# Nanobody replacements at the interface with a Nocardia DUF4440 protein

The target was a DUF4440 domain-containing protein from Nocardia.

Target sequence: MATTPTTGALHDRLVPLLDAWMAAIVANDAARIGEFMTDDWTMVSENGITSARDFLGFIASGALTHSAMQRVGDPVIQSHGTVAVLTVRVTNTAHYQGKRFDADEWTTDVYVETPQGWRCSLSHITAVATV

Starting nanobody, numbered sequentially along the chain: EVQLVESGGGLVQAGGSLRLSCAASGSIGSLNYMGWYRQAPGKQRVVVASISSGGSTDYSNSVKGRFTISRDNAKNTVYLQMNSLKPEDTAVYYCWLLQWPPREYWGQGTQVTVSS

Co-folded model of the target and the binder:
């Protein structure tokens, strides 16, 4: 008889994982950042799809840096067996080729369970709306 | 996808003025920079001026005091007012947009020719 983890138990697993991933991003450590992601991870935004290779490459080259990243409020987590969907508002400060960006975004991360633990396979980013 | 369409180029005598416009269409987010680069014959494309979606401007040293960048966010349009033009300002001028998450877009270019 299989048991499904409670949302509380998964919350206690995934929220620290997300926080460690955000800390790696603010450290600008491309190798460490990649440990939180599947090889085929993508980021989807209104600008299209960014691959793990391109994202990590921007960071490794120094073209993209993050200096701050913080969760706003509590994440919402939905569990579906070996897949979990985590939605949270995140603010960050980044520079791309010297241009500063202060972003405030709803982020939905899809986590999958792998032999190496939970990894993010998809991040979907929606800018926080203004009225 | 984003398209950038420049207008306002042409031939002008030294000391004259031109105003370039660039209209952006497509999926344009609220966090971006727009600007102008130029490429003289046989030279690399170099920055002229940029302006953030919040209105913060930056200019190359060769154009400071002569060129003014501005934008109309409601129309997603950037302008370059070029005064006191010199023959060395002769180039193809390219509209440029950098938006967050990082993605760059370029216009097709508009010719500016400054005769002595």
């Amino acid at each position: 008889m299989a048991t499904t983890p409670t949302t509380g138990a998964l919350h206690d697993r995934l929220v620290p994982l997300l926080d460690a991933w955000m800390a790696a991003i603010v450290a600008n450590d491309a190798a460490r950042i990649g440990e939180f992601m599947t090889d085929d991870w993508t980021m989807v935004s209104e600008n299209g799809i960014t691959s793990a290779r391109d994202f990590l490459g921007f960071i490794a080259s120094g073209a993209l840096t993050h200096s701050a990243m913080q969760r706003v409020g509590d994440p919402v987590i939905q569990s579906h067996g070996t897949v979990a969907v985590l939605t949270v508002r995140v603010t960050n400060t980044a520079h791309y080729q010297g241009k500063r960006f202060d972003a405030d975004e709803w982020t939905t991360d899809v986590y999958v369970e792998t032999p190496q633990g939970w990894r993010c396979s998809l991040s979907h980013i929606t800018a926080v709306a203004t009225v | 996808e984003v398209q950038l369409v420049e207008s306002g180029g042409g031939l002008v005598q030294a000391g004259g003025s031109l105003r370039l416009s660039c209209a952006a269409s497509g999926s344009i987010g609220s966090l971006n920079y727009m600007g102008w680069y130029r490429q003289a014959p046989g030279k690399q494309r170099v920055v002229v001026a940029s302006i953030s979606s919040g209105g913060s401007t930056d200019y190359s040293n060769s154009v400071k005091g002569r060129f003014t960048i501005s934008r109309d966010n409601a129309k997603n349009t950037v302008y370059l007012q070029m005064n006191s033009l010199k023959p060395e300002d002769t180039a193809v001028y390219y509209c440029w947009l950098l938006q967050w998450p990082p993605r760059e877009y370029w216009g097709q270019g508009t010719q500016v020719t400054v005769s002595s």

All structures and effects on binding were computed, not measured, and reflect a prediction model's assessment of the interface.

## The binder loops around target N47 and K99

The first design combined the binder replacements S27->L, Y33->I and Q99->Y, which were predicted to strongly disfavor binding relative to the parent (the best design so far, initially the starting nanobody). In the parent, Y33 in CDR1 lay against target K99 and F101 and hydrogen-bonded to the backbone of target R100. Binder Q99 in CDR3 hydrogen-bonded to target N47, while binder S27 only grazed the target. The variant could not be placed reliably, so its contacts were unknown.

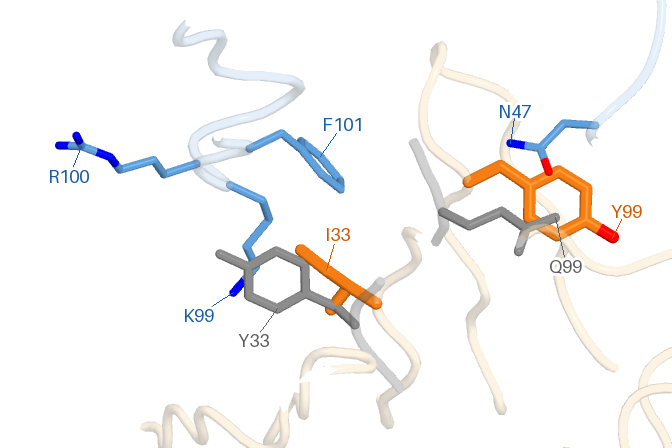
Y33->I and Q99->Y near target N47, K99, R100 and F101, with old side chains gray, new ones orange and target residues blue. In every panel, a dashed line is a polar contact in that particular model; the text counts only contacts that most of the models share.

In the next design, L31->V with Q99->T sharply lowered predicted binding. Binder L31 in CDR1 had rested on target A103. Both new side chains were shorter and may have fallen short of target A103 and N47, but there was no dependable pose to confirm this.

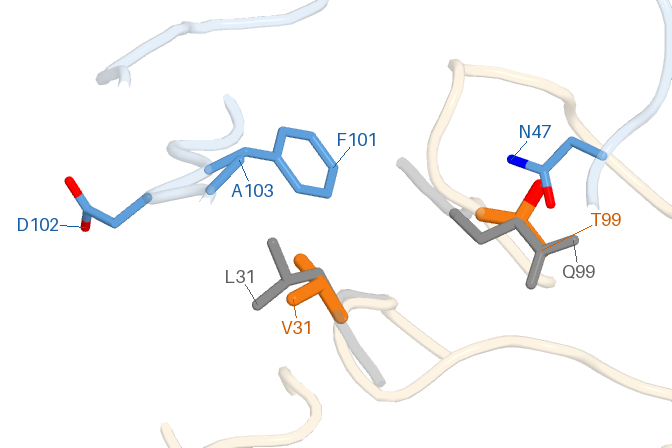
L31->V and Q99->T laid onto the parent's pose, near target N47, F101 and A103.

L31->N, S50->G and P102->R probably left the binder holding the target far less tightly, according to the model. Binder S50 in CDR2 had hydrogen-bonded to target K99, and binder P102 in CDR3 had leaned on target Y96. The design removed a hydroxyl and made two nonpolar positions polar, but its uncertain placement left the cause open.

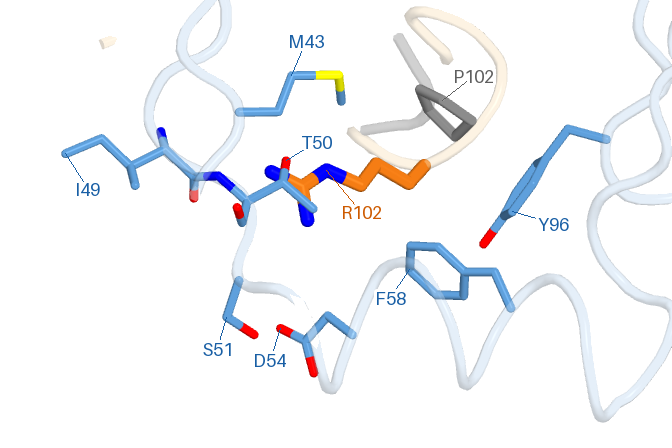
P102->R laid onto the parent's pose, near target M43, D54, F58 and Y96.

Scoring L31->K, P101->N and R103->Q suggested much poorer computed binding. Binder K31 traded packing on target A103 for a hydrogen bond to the target D102 backbone. Binder N101 hydrogen-bonded to target S45 but lost the proline's packing against target M43 and S45 and its backbone bond to target N47. Binder Q103 kept the arginine's bond to the target N47 backbone. Elsewhere, binder S30 gained bonds to target E46, while binder W100 lost target A103 and E105. The new polar contacts apparently did not repay the lost packing.

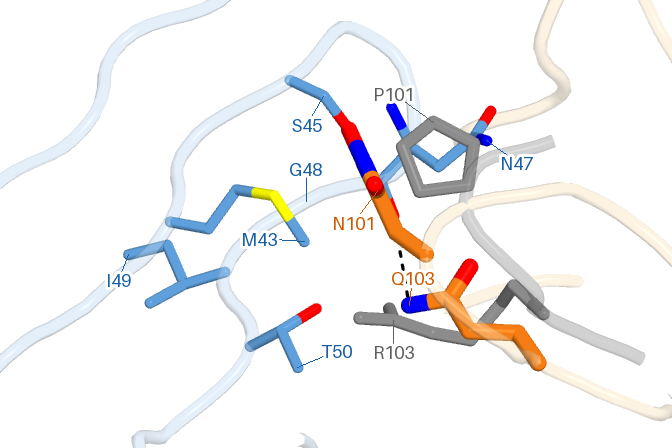
P101->N and R103->Q near target M43, S45 and N47.

## Binder positions facing the target's K99–F101 strand

Applied to the parent, Y33->F, S50->L and R103->Q heavily disfavored modelled binding. Phenylalanine kept the ring at binder position 33 but lacked the hydroxyl, and leucine could not reproduce the serine's hydrogen bond to target K99. Reduced hydrogen bonding along this strand was plausible, although no reliable complex emerged.

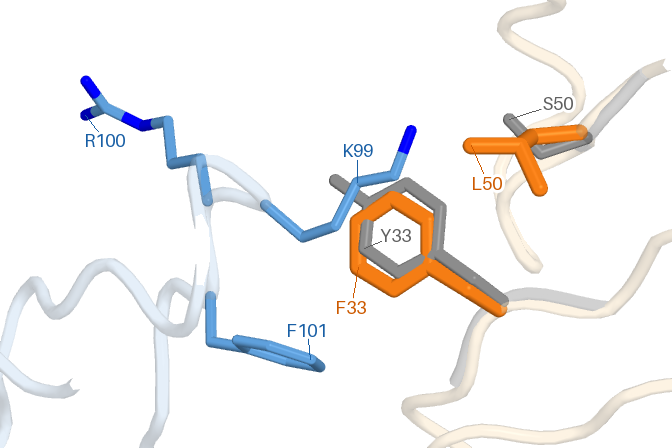
Y33->F and S50->L laid onto the parent's pose, near target K99, R100 and F101.

N32->E, Y33->L and S50->R greatly lowered expected binding. Binder N32 had only brushed target F101, so it had little contact to lose. Arginine at binder position 50 would put a bulky positive group beside positive target K99, but without a settled pose, repulsion remained an inference.

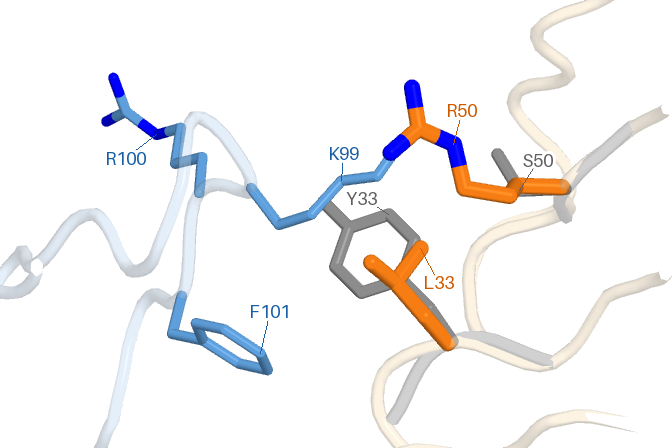
Y33->L and S50->R laid onto the parent's pose, near target K99, R100 and F101.

With Y33->D, S50->D and L98->Q, the nanobody was predicted to bind far less tightly. Binder L98 in CDR3 had nestled against target Y96, K99 and F101, whose rings and lysine stem offered a largely nonpolar surface. Glutamine may have suited it poorly. Although aspartates could in principle attract target K99, the model found no convincing arrangement.

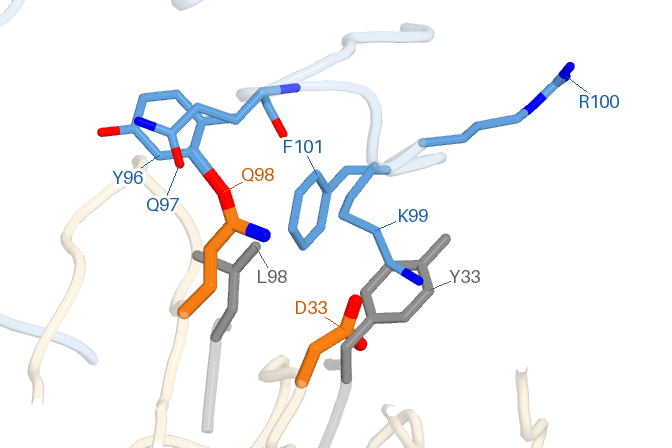
L98->Q and Y33->D near target Y96, K99 and F101.

## The interface rim and the target's N47 loop

Evaluation of D58->M and R103->Y pointed to much poorer predicted binding. Binder D58 in CDR2 had barely reached target K99, and binder R103 in CDR3 had hydrogen-bonded to the target N47 backbone. Both charges were removed and the new pose was uncertain. The modest old contacts did not explain so large a decline.

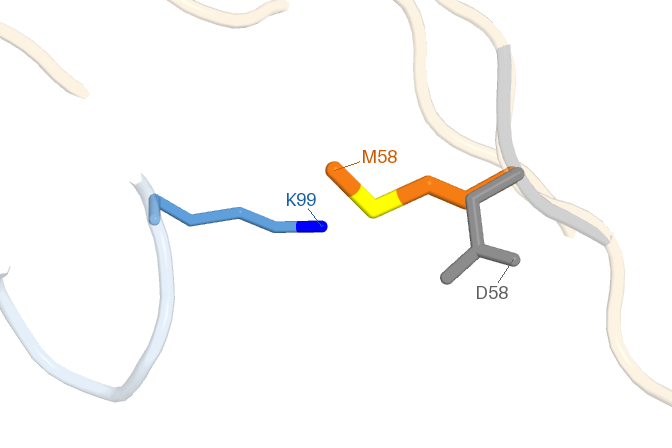
D58->M laid onto the parent's pose, beside target K99.

Introduced into the parent, Y33->T and R103->I strongly disfavored computed binding. Threonine was probably too small to span target K99 and F101 as tyrosine had, and the isoleucine side chain could not hydrogen-bond to target N47. No trustworthy pose showed which change mattered.

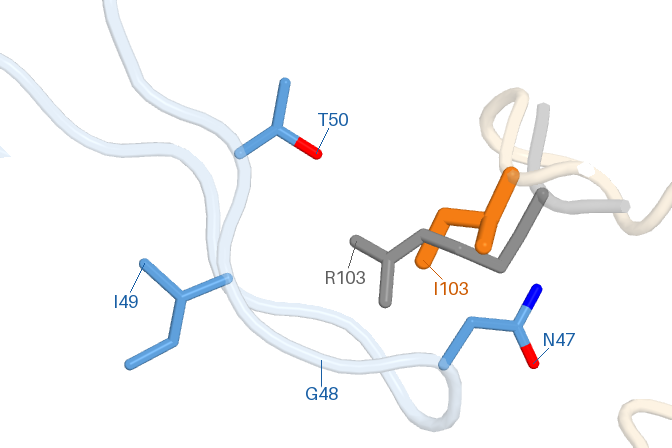
R103->I near target N47, G48, I49 and T50.

## The CDR3 tip and neighboring CDR1

Here N32->D, W100->F and R103->H lowered predicted binding steeply. Binder W100 had sat among target L64, A94, F101 and A103, hydrogen-bonding to target E105 and, through its backbone, to target N47. Phenylalanine offered a smaller ring with no hydrogen-bond donor. This may have contributed, but it was not tested alone and the new contacts were unresolved.

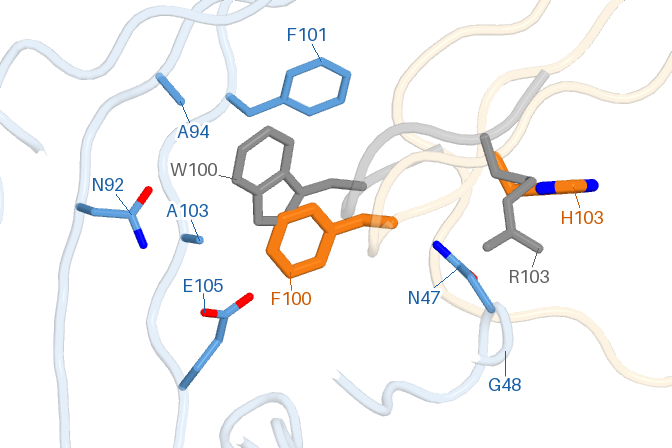
W100->F and R103->H laid onto the parent's pose, near target N47, A94, F101 and E105.

G29->N, D58->Q and P101->T were expected to leave the binder attached much less tightly. Binder G29 and D58 had made only marginal contact with target E46 and K99, respectively, whereas binder P101 had fitted against target M43 and S45. A more polar residue there may have weakened the packing, though the variant had no well-defined placement.

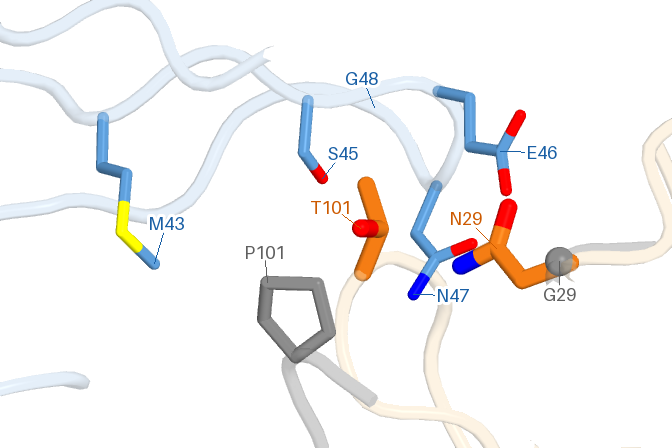
P101->T and G29->N laid onto the parent's pose, near target M43, S45, E46 and N47.

Scoring L31->I, Y33->D and P101->S suggested far poorer modelled binding. Isoleucine kept binder position 31 nonpolar, but small polar groups replaced the rings that had met target F101 and M43. Lost packing was a reasonable guess in the absence of a credible pose.

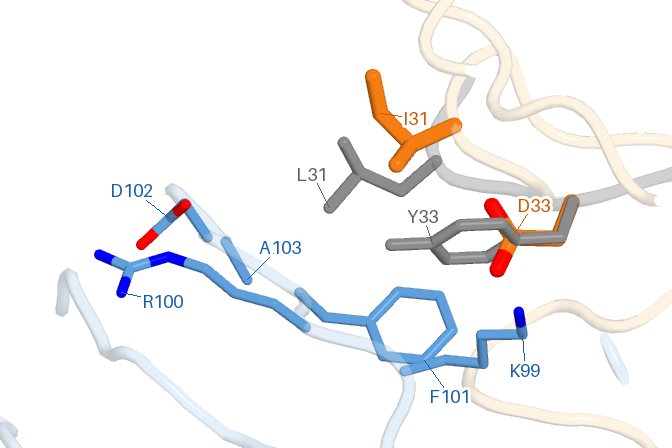
L31->I and Y33->D laid onto the parent's pose, near target K99, F101 and A103.

Applied to the parent, L31->V, Y33->E and R103->G were roughly neutral for predicted binding. Binder V31 touched target F101 instead of A103. Binder E33 gave up the tyrosine's contacts with target R100 and F101 but stayed against target K99 and formed a salt bridge with it. Binder G103 lost the bond to target N47 and only skimmed target Y96.

Elsewhere, the backbones of binder G29 and S30 gained bonds to target N47 and E46, and binder L98 reached target Q97, while binder W100 lost target N47, A94 and A103. Gains and losses seemingly balanced. Glutamate may have reached target K99 better than the shorter aspartate tried earlier, although the accompanying replacements differed. The starting nanobody remained the parent.

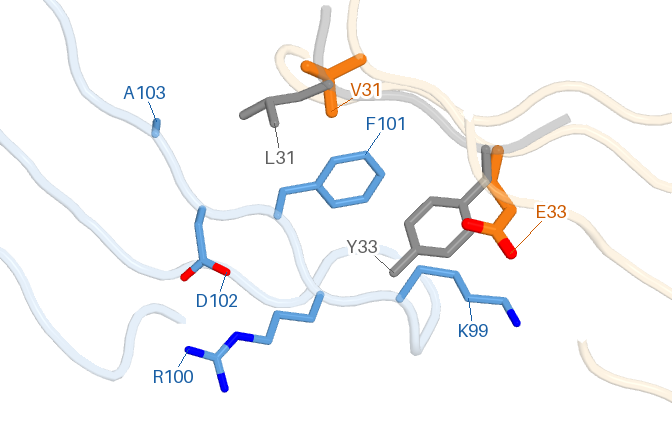
Y33->E and L31->V near target K99, F101 and A103.

Q99->N with W100->L sharply reduced computed binding. Both old residues had hydrogen-bonded to target N47, and both were replaced by smaller ones. Leucine presumably covered less of the surface around target L64, A94 and F101 than tryptophan, but the complex was too uncertain to show this.

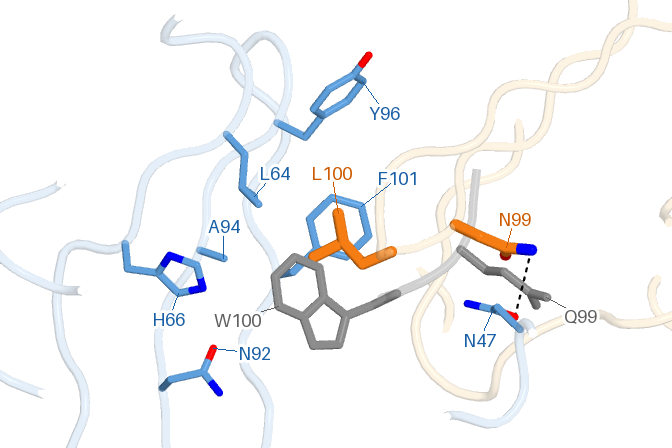
W100->L and Q99->N near target N47, L64, A94 and F101.

## The target surface around Y96

G29->R, L31->R and P102->M were predicted to leave the nanobody binding more tightly. Binder R29 lay against target E46, which glycine had scarcely touched, and hydrogen-bonded to its backbone and to target N47. Binder R31 exchanged packing on target A103 for a bond to the target D102 backbone and a salt bridge with target E105. Whereas binder P102 had contacted only target Y96, M102 also reached target M43, T50, F55, F58 and L64.

Binder L98 and E104 additionally met target Q97, and binder R103 bonded to target T50, while binder Q99 stopped packing against target N47. The arginines plausibly suited the acidic residues nearby, and the flexible methionine the hydrophobic patch, but no replacement could be credited alone. All three were carried into the new parent.

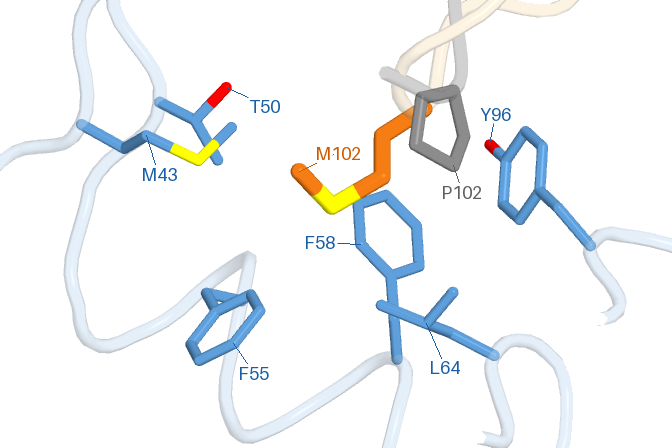
P102->M among target M43, T50, F55, F58, L64 and Y96.

Assessment of Y33->A, L98->M and R103->I indicated much poorer predicted binding than for this parent. Binder L98 had contacted target Y96, Q97, K99 and F101, and binder R103 had hydrogen-bonded to target N47, I49 and T50. Alanine at binder position 33 offered target K99 neither a ring nor an opposite charge. With no reliable pose, these effects could not be separated.

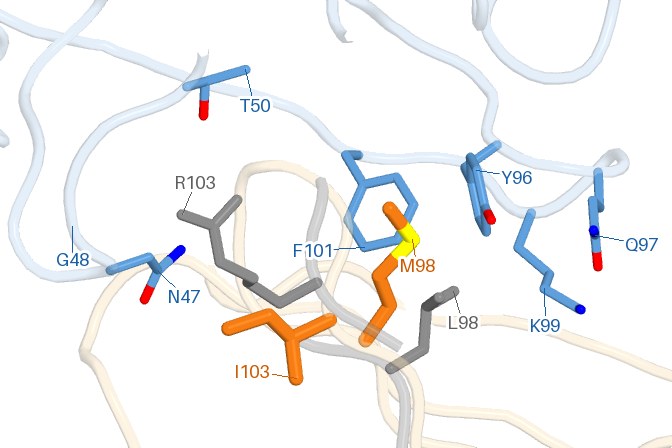
L98->M and R103->I near target N47, T50, Y96 and K99.

Applied to the same parent, P101->L and R103->Q favored predicted binding. The pose shifted, and binder L101 met target F58, L64 and Y96 instead of the proline's partners, target M43, S45 and N47. Binder Q103 gave up the arginine's hydrogen bonds and made no lasting contact.

Binder S30 gained hydrogen bonds to target E46, and binder R31 settled against target F101. Binder R29 lost its bond to the target E46 backbone, binder D58 its salt bridge with target K99, and binder W100 its bond to target E105. Burying leucine in the hydrophobic patch may have outweighed these losses, although it was not tested alone. This design became the parent.

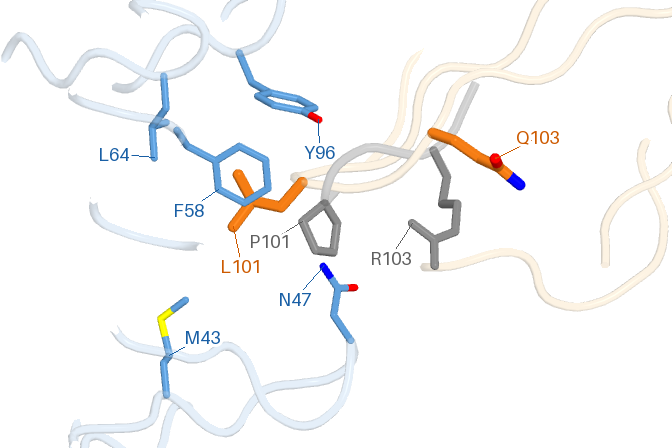
P101->L and R103->Q near target M43, N47, F58, L64 and Y96, with the old binder laid onto the new pose.

Y33->A, L98->K and L101->H greatly lowered modelled binding. Alanine removed the ring lying along target K99, R100 and F101. Lysine would bring a like charge toward target K99, and histidine a polar ring toward target F58 and L64, both in place of leucine. These remained inferences because the variant could not be positioned with confidence, and the parent was kept.

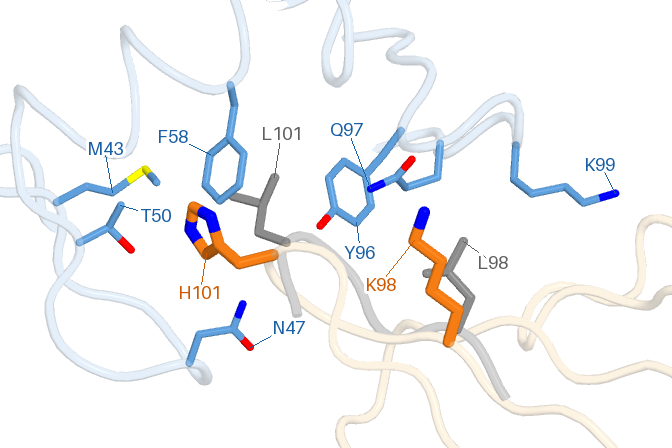
L101->H and L98->K laid onto the parent's pose, near target F58, Y96, Q97 and K99.

## The interface as a whole

The best design carried G29->R, L31->R, P101->L, P102->M and R103->Q. It was predicted to bind far better than the starting nanobody, with a confidently modelled interface.

Final sequence: EVQLVESGGGLVQAGGSLRLSCAASGSIRSRNYMGWYRQAPGKQRVVVASISSGGSTDYSNSVKGRFTISRDNAKNTVYLQMNSLKPEDTAVYYCWLLQWLMQEYWGQGTQVTVSS

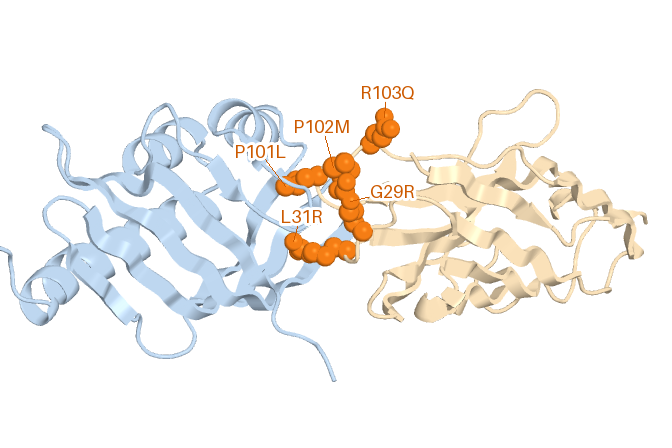
The whole final complex, with the target pale blue, the binder pale orange and side chains that differ from the start as orange spheres.

The predictions favored a hydrophobic CDR3 gathered around target Y96. Binder L98 lay against target Y96, Q97 and K99, binder W100 against target L64, A94, Y96 and F101, and binder L101 against target F58, L64 and Y96. After the pose shifted, binder M102 rested on target N47 and made a backbone hydrogen bond to target Y96.

Around this core, the predictions favored complementary polar groups: binder R29 and S30 at target E46, binder R31 at target E105, and binder S50 at target K99. Binder Y33 and W96 also lay against target K99. Glutamate was tolerated at binder position 33 in one combination, and arginine was dispensable at binder position 103.

The predictions disfavored designs that shrank binder W100, put polar residues at binder position 101, or replaced binder S50, L98 or Q99, as well as nearly all that replaced binder Y33. Because every design combined replacements, these preferences were better supported as a pattern than at any single position.